Student: The target is the PTS sugar transporter subunit IIA from Massilicoli timonensis: MIKDLLKKENIKMLDHALEWEDAIRYCVQPLVDCHCVEARYAEEIIANTLKMGPYYVIAKNLALIHGRSDQGVIAKQLAITLSKEAIIFSKEKKAKLLVVLAAEDSESHIGALSKLAEIFMDESRIEKICGFDSIEEIYEEFLKADKGK

The starting binder is a nanobody: QVQLQESGGGLVAAGGSLRLSCAASGNLADILLAGWYRQAPGKERELVASIDYDGSTKYADSVKGRFTISRDNAKNTVYLAMASLKPEDTAVYYCAAVRDPFGKPPPSEGRSFLYWGQGTQVTVSS

This is the structural model for those sequences.
Amino acid sequence: MIKDLLKKENIKMLDHALEWEDAIRYCVQPLVDCHCVEARYAEEIIANTLKMGPYYVIAKNLALIHGRSDQGVIAKQLAITLSKEAIIFSKEKKAKLLVVLAAEDSESHIGALSKLAEIFMDESRIEKICGFDSIEEIYEEFLKADKGK
Amino acid sequence: QVQLQESGGGLVAAGGSLRLSCAASGNLADILLAGWYRQAPGKERELVASIDYDGSTKYADSVKGRFTISRDNAKNTVYLAMASLKPEDTAVYYCAAVRDPFGKPPPSEGRSFLYWGQGTQVTVSS
């Protein structure tokens, strides 16, 4: 269930774009603060990006920010950052909605991931979320996936 | 590397039936969610039906009782059985799938987690 992995305090908003490295540090920080990832998690994701490109930009306006479980994951958790201006990861890869995922393995979180996938496959829903002005709107919209509507 | 290919679309009279197939090429072993979406001219793409990793299904209200989504994991294929077709069902139908970003084998360069097919036309004549 998404409700078991997403806390309202781990949802942030940015009024302006950051450089992509700083955006990754910013969006991962709530998970560092709750001791769900080690401080190095963001730097490992930055290093992955330099090696492989921005693999986590998976749809228009959406990035699923994640590293491997051996790159500093302590406990499964989600965080969300919505930026009013798109974060530019490369010429062709940019996103406003940054969903951060920390997971030890697929089996421990597969139910929550399948609910998140309902959002990821829905372009109009992503565009709706990108237009929100409050953390409460973001939180409520993500929790709707748990309820099947 | 993974591609989704729809088939089974075409022209059918109202009240008729069609079965759409979505075959994945490549290693799509760990699908979290697969679905069928449709887009009529001048309209936004909308969810028709989805099926998750444990076989749970969801349907748009407009197709409940007429359409059935299913998957065959051995064939890496998702199906949409459409019955009692109406002219309003006329659209391009797209297959989509989300795979587990932590699934095996691990992600490699150039891999995506969200895949869309190119679409197949369904036309229902009155």
């Amino acid at each position: 269930m998404i409700k078991d992995l997403l806390k309202k305090e781990n949802i942030k908003m940015l009024d302006h774009a950051l450089e992509w490295e700083d955006a990754i540090r910013y969006c991962v920080q709530p998970l560092v603060d709750c001791h769900c990832v080690e401080a190095r998690y963001a730097e490992e994701i930055i290093a992955n990006t330099l090696k492989m490109g921005p693999y986590y930009v998976i749809a228009k306006n959406l990035a699923l920010i994640h590293g491997r479980s051996d790159q500093g994951v302590i406990a499964k958790q989600l965080a969300i950052t919505l930026s009013k201006e798109a974060i530019i990861f490369s010429k062709e890869k940019k996103a406003k909605l940054l969903v951060v995922l920390a997971a030890e393995d697929s089996e421990s979180h597969i139910g929550a991931l399948s609910k998140l996938a309902e959002i990821f496959m829905d372009e109009s829903r992503i565009e709706k979320i990108c237009g929100f002005d409050s953390i409460e709107e973001i939180y409520e919209e993500f929790l709707k996936a748990d309820k099947g509507k | 590397q993974v591609q989704l290919q729809e088939s089974g679309g075409g022209l059918v009279a109202a009240g008729g039936s069609l079965r759409l197939s979505c075959a994945a090429s490549g290693n799509l072993a760990d699908i979290l969610l697969a679905g069928w979406y449709r887009q009529a001219p001048g309209k936004e793409r909308e969810l028709v039906a989805s099926i998750d990793y444990d076989g749970s299904t969801k349907y748009a209200d407009s197709v409940k009782g007429r359409f059935t989504i299913s998957r065959d994991n051995a064939k890496n294929t998702v199906y949409l059985a459409m019955a009692s077709l109406k002219p309003e069902d006329t659209a391009v139908y797209y297959c989509a799938a989300v795979r587990d970003p932590f699934g095996k084998p691990p992600p490699s360069e150039g891999r995506s987690f969200l895949y869309w097919g190119q679409g197949t036309q369904v036309t229902v004549s009155s």

Where does it sit?

Tutor: Against a target helix carrying Ile110, Ser114, Ala117, Glu118 and Met121, with CDR3 reaching over to target Ile58, Leu64 and His66. Numbering is sequential along each chain, not an antibody scheme. All structures and binding outcomes here are computed, not measured.

Student: The first variant is Val98→Phe/Gly110→Leu, in CDR3. Val98 rests on target Ala117 and Met121, while Gly110 has no stable partner.

Tutor: It outperforms the start in silico and becomes the incumbent, the design that further changes build on. Phe98 adds target Phe120, and Leu110 reaches target Asn48, Met52, Tyr55 and Arg68. Either could help by burying more nonpolar surface.

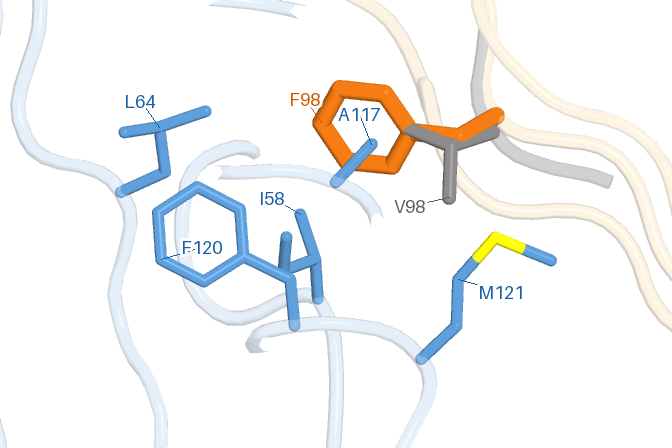
Val98→Phe beside target Ala117, Phe120 and Met121, with the old side chain gray, the new one orange and target residues blue. Each close-up shows one of several predicted models, with close polar atoms joined by dashes; a bond that most other predictions lack is treated as absent in the text.

Student: What about Phe98→Leu/Phe113→Asn? Phe98 covers target Ala117, Phe120 and Met121, and Phe113 lies against target Ile58 and His66.

Tutor: It ranks about level, so the incumbent stays. Leu98 keeps all three partners, while Asn113 only grazes its two. Contacts gained elsewhere, including a hydrogen bond from binder Tyr37 to the target's Met121 backbone, may compensate.

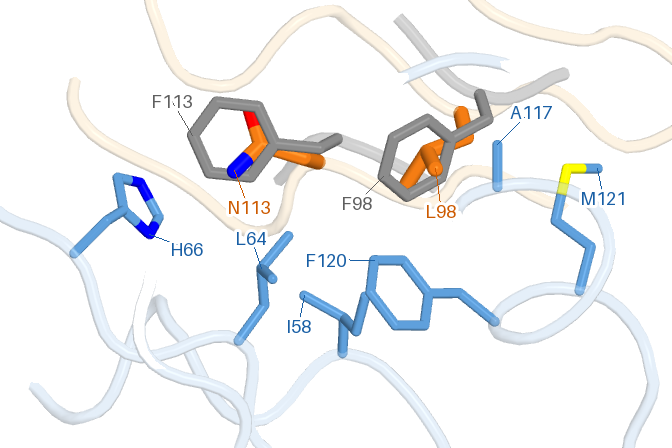
Phe98→Leu/Phe113→Asn with target Ile58, His66, Phe120 and Met121.

Student: And Phe98→Ile/Leu110→Gly? That alters the residue over target Phe120 and the one beside Met52 and Tyr55.

Tutor: Predicted binding is essentially unchanged. Ile98 holds the same hydrophobic patch, while Gly110 merely brushes target Met52. This suggests that Leu110 is dispensable and that position 98 needn't be aromatic.

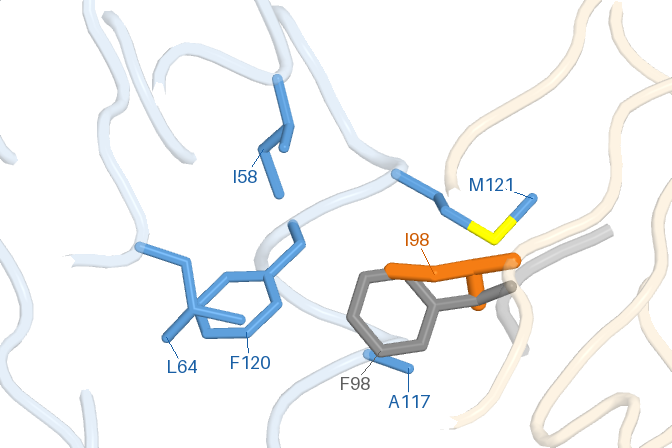
Phe98→Ile with target Ala117, Phe120 and Met121.

Student: Next is Ser56→Leu/Phe98→Met/Phe102→Asn. Ser56, in CDR2, hydrogen-bonds to target Lys149. In CDR3, Phe98 fills its patch and Phe102 meets target His66, Leu101 and Ala103.

Tutor: Another tie with the incumbent. Met98 retains target Ala117 and Phe120, while Leu56 and Asn102 make only glancing contacts. Apparently neither that hydrogen bond nor the ring at 102 is essential here.

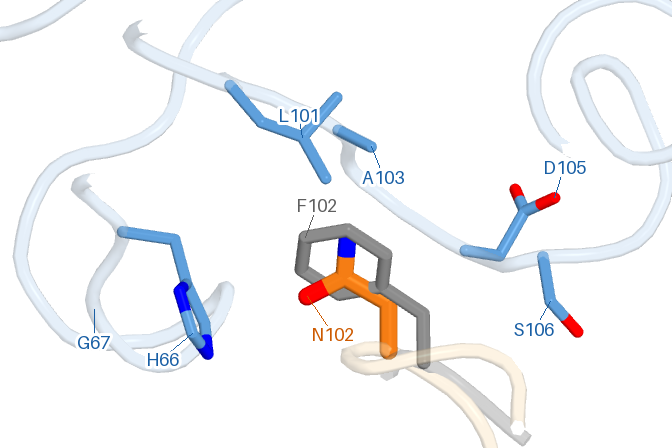
Phe102→Asn with target His66, Leu101 and Ala103.

Student: How about Ala96→Leu/Phe98→Asp/Phe113→Leu? Ala96, at the base of CDR3, skims target Met121, and the phenylalanines sit by target Phe120 and His66 respectively.

Tutor: It is a far poorer predicted binder, with no reliable placement on the target. Burying a charged aspartate in a hydrophobic patch is a plausible cause, though the other changes may contribute.

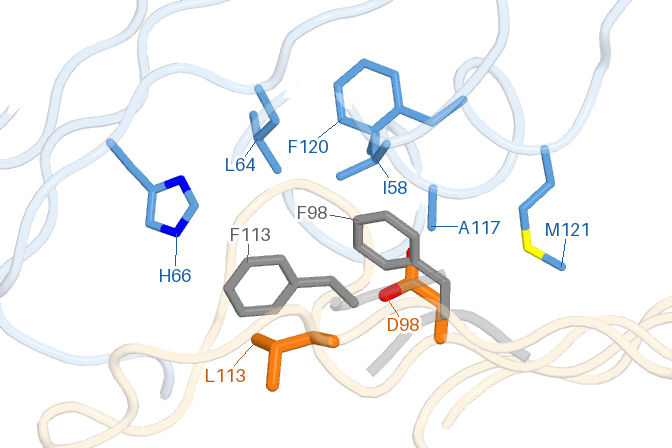
Phe98→Asp/Phe113→Leu overlaid on the incumbent's pose, with target Ile58, His66, Phe120 and Met121.

Student: Ala96→Leu/Phe98→Arg, then? Both old residues touch target Met121, the alanine only lightly.

Tutor: This underperforms badly in silico, and its docking is uncertain. A positive charge may suit the patch no better than a negative one, but both variants carry Leu96, which could itself crowd the interface.

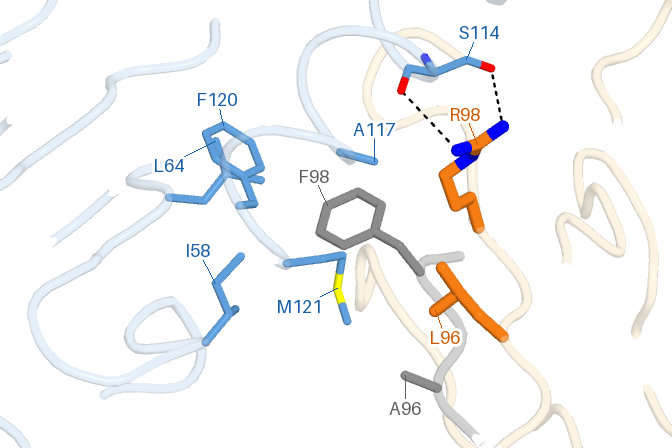
Phe98→Arg/Ala96→Leu with target Ala117, Phe120 and Met121.

Student: What of Phe98→Tyr/Pro107→Lys/Phe113→Leu? Phe98 contacts target Phe120 and its neighbors, Pro107 in CDR3 grazes target Arg68, and Phe113 meets target Ile58 and His66.

Tutor: It ranks lower. Tyr98 keeps the patch and adds target Leu64, Leu113 trades Ile58 for Leu64, and Lys107 stays near Arg68. The contacts show no clear cause, though a buried hydroxyl, neighboring positive charges or a looser loop could cost something.

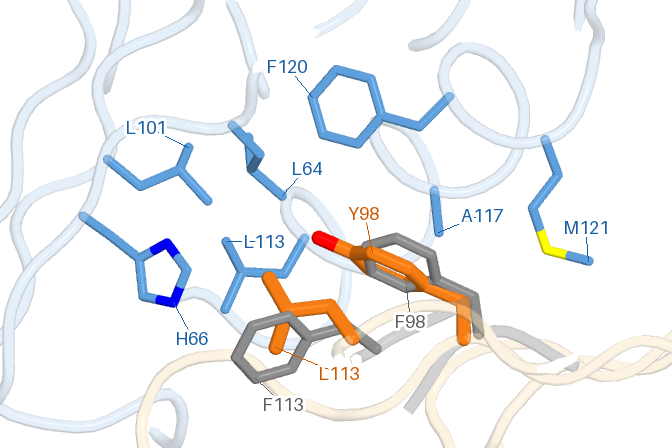
Phe98→Tyr/Phe113→Leu with target Leu64, His66, Phe120 and Met121.

Student: Consider Phe98→Arg/Leu114→Tyr. These CDR3 residues both lean on target Met121.

Tutor: The variant is predicted to bind much more weakly, and no dependable complex emerges. Arg98 now fares poorly without Leu96, strengthening the case against charge there, although the bulky Tyr114 could also interfere.

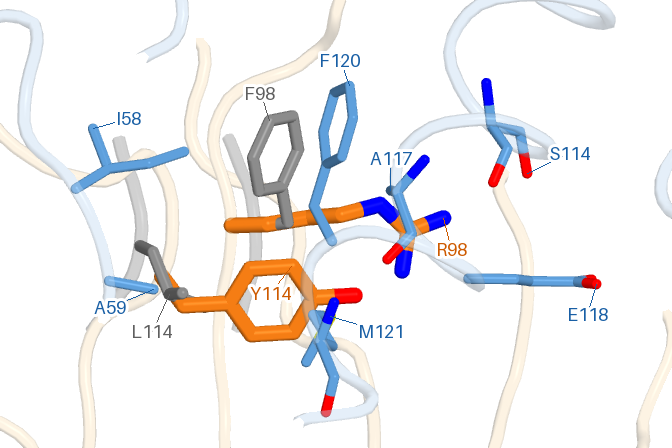
Phe98→Arg/Leu114→Tyr overlaid on the incumbent's pose, with target Ile58, Ala117, Phe120 and Met121.

Student: And Tyr53→Phe/Phe98→Ser? Tyr53, in CDR2, lies along target Ile110, Gly111 and Ser114, while Phe98 covers the Phe120 patch.

Tutor: It ranks far lower and has no trustworthy pose. Tyr53 loses only a hydroxyl, whereas position 98 loses a whole ring, so I suspect the small, polar serine more.

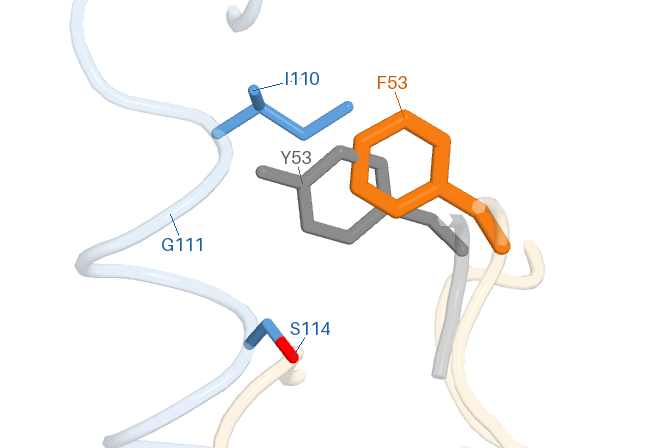
Tyr53→Phe overlaid on the incumbent's pose, with target Ile110, Gly111 and Ser114.

Student: Then Tyr53→Gln/Phe98→Gln/Ser108→Asp. Both rings rest on the target helix, and Ser108 in CDR3 brushes target Arg68.

Tutor: The incumbent outperforms it by a wide margin in silico, and the binding mode is unresolved. Glutamine is near methionine in size but polar, so size alone probably isn't enough at 98. Losing Tyr53 may matter too.

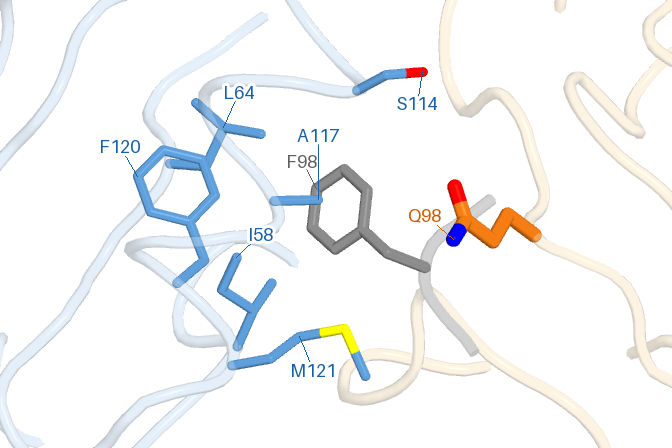
Phe98→Gln with target Ala117, Phe120 and Met121.

Student: What happens with Leu32→Ile/Leu114→Thr? Leu32, in CDR1, touches target Ile110 and Leu113, and Leu114 touches target Met121.

Tutor: The ranking hardly moves. Ile32 shifts to target Leu113 and Ser114. Thr114 keeps Met121 and adds target Ile58, hydrogen-bonding to its backbone. Binder Trp116 gains Met121 as Leu33 loses it, so the exchanges may cancel out.

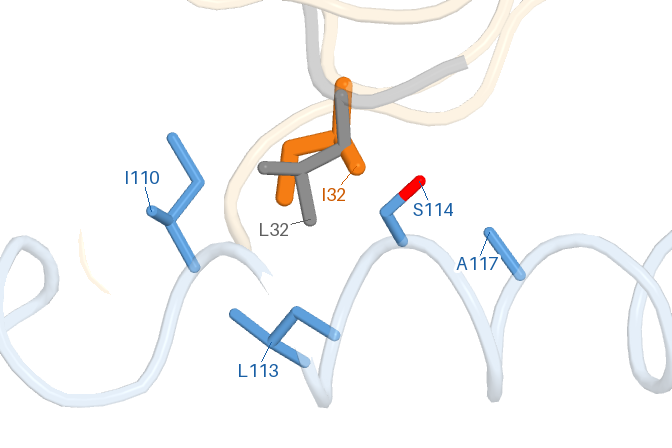
Leu32→Ile with target Ile110, Leu113 and Ser114.

Student: Now Lys58→Asn/Phe102→Asn. Lys58, in CDR2, forms a salt bridge with target Glu118, and Phe102 sits against target His66, Leu101 and Ala103.

Tutor: That is a poorer predicted binder. Asn58 has no lasting contact, and Asn102 has only faint ones. Since Asn102 appeared earlier in a tie, the lost salt bridge is the likelier cause.

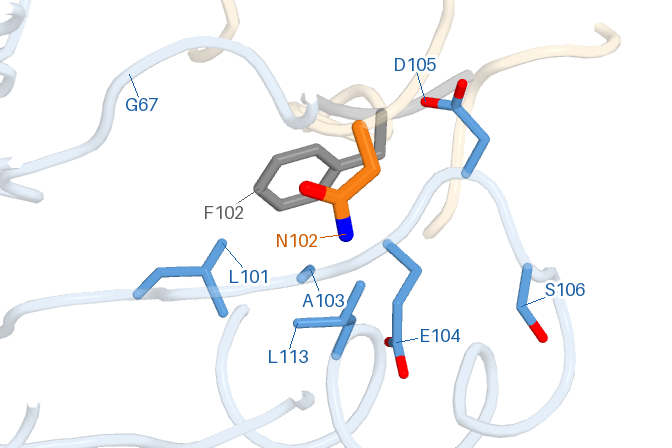
Phe102→Asn with target Leu101, Ala103, Glu104 and Asp105.

Student: How does Ser56→Lys/Lys58→Gln/Ala97→Pro fare? Ser56 bonds to target Lys149, Lys58 pairs with target Glu118, and Ala97 in CDR3 skims target Met121.

Tutor: Predicted binding falls sharply, with no convincing pose. The bridging charge is gone, Lys56 might repel target Lys149, and proline could distort the base of CDR3. Their effects can't be separated.

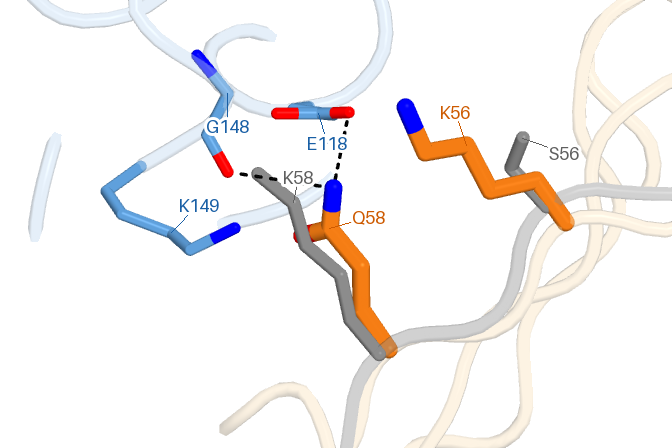
Lys58→Gln/Ser56→Lys with target Glu118 and Lys149.

Student: And Lys58→Asn/Phe98→Val, at the residues touching target Glu118 and the Phe120 patch?

Tutor: It ranks much lower. Asn58 again finds no partner, and Val98 keeps target Ala117 and Met121 but misses Phe120. The drop exceeds that of the earlier Asn58 variant, suggesting that reaching Phe120 matters too.

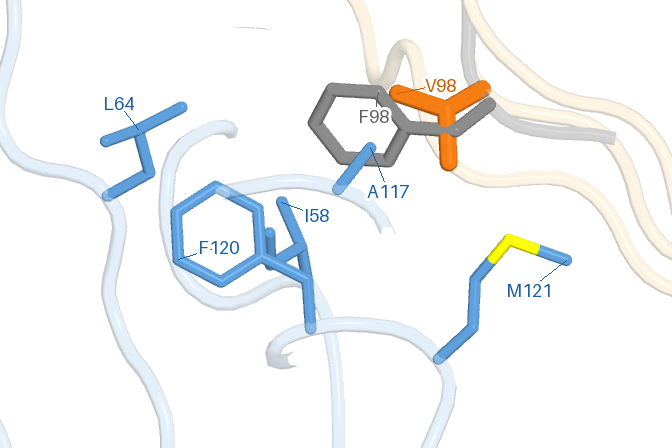
Phe98→Val with target Ala117, Phe120 and Met121.

Student: What about Asp100→Asn/Gly103→Ser/Leu114→Val, all in CDR3? Asp100 hydrogen-bonds to target Ser106, Gly103 has no regular contact, and Leu114 leans on target Met121.

Tutor: This is predicted to bind more tightly and becomes the incumbent. Asn100 bonds to the Ser106 backbone, Ser103 grazes that residue, and Val114 touches both target Ile58 and Met121. Binder Trp116 also reaches Met121. Thr114 made similar contacts in a tie, so removing a negative charge near target Asp105 and Glu107 may be part of the gain.

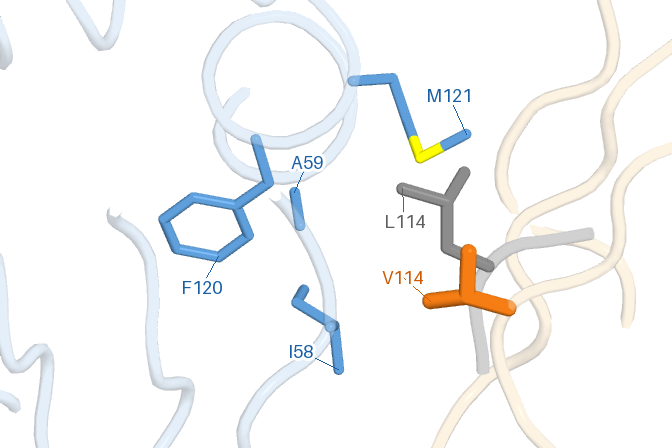
Leu114→Val with target Ile58, Phe120 and Met121.

Student: From there, Leu33→Val/Asn100→His? Leu33, in CDR1, rests on target Ala117 and Glu118, and Asn100 has its bond to target Ser106.

Tutor: It underperforms heavily in silico. Val33 moves to target Ser114 and Ala117, and His100 trades the hydrogen bond for contact with target Ile110 and Leu113. Binder Val114 and Trp116 both lose Met121, so the bulkier histidine or shorter valine may unsettle the wider interface.

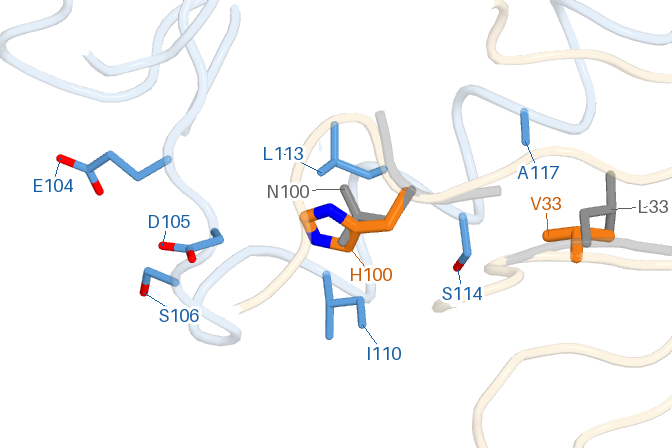
Leu33→Val/Asn100→His with target Ser106, Ile110, Leu113, Ser114 and Ala117.

Student: And Phe102→Ile/Ser103→Gly/Lys104→Arg in CDR3? Phe102 contacts target His66, Leu101, Ala103 and Ser106. Ser103 brushes Ser106, and Lys104 has no consistent partner.

Tutor: It is a better predicted binder and takes over as incumbent. Ile102 settles on target Ala103 and Asp105, Gly103 is free of contact, and binder Pro101 picks up target His66. Arg104 forms a salt bridge with target Glu107, perhaps through its longer reach. That could explain the gain, though no variant isolates it.

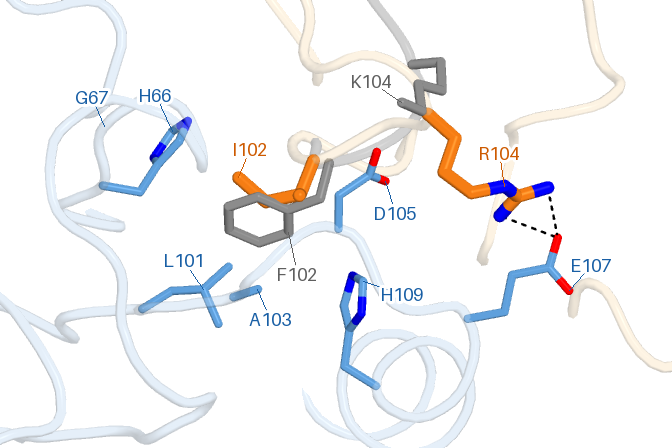
Phe102→Ile/Lys104→Arg with target His66, Ala103, Asp105 and Glu107.

Student: Which design is best overall?

Tutor: That one. It ranks far higher than the start, with a confidently predicted interface, and carries Val98→Phe/Asp100→Asn/Phe102→Ile/Lys104→Arg/Gly110→Leu/Leu114→Val.

Its sequence is: QVQLQESGGGLVAAGGSLRLSCAASGNLADILLAGWYRQAPGKERELVASIDYDGSTKYADSVKGRFTISRDNAKNTVYLAMASLKPEDTAVYYCAAFRNPIGRPPPSELRSFVYWGQGTQVTVSS

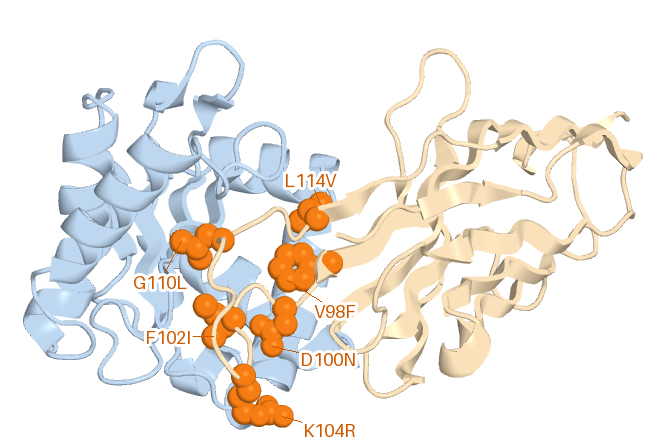
The whole final complex, with the target pale blue, the binder pale orange and side chains that differ from the start as orange spheres.

Student: So what does this target want from a binder?

Tutor: The predictions favor a sizable hydrophobic side chain at binder position 98, covering target Ala117, Phe120 and Met121. Phe, Leu, Ile and Met all appear compatible. Binder Tyr37, Val114 and Trp116 surround Met121, while Leu32, Leu33 and Tyr53 line the helix.

They also favor positive partners for the target's glutamates, with Lys58 at Glu118 and Arg104 at Glu107. Binder positions 102, 110 and 113 seem more forgiving.

They disfavor charged or polar residues at 98, losing Lys58, and pairing Val33 with His100. Every variant combines changes, so each preference remains an inference.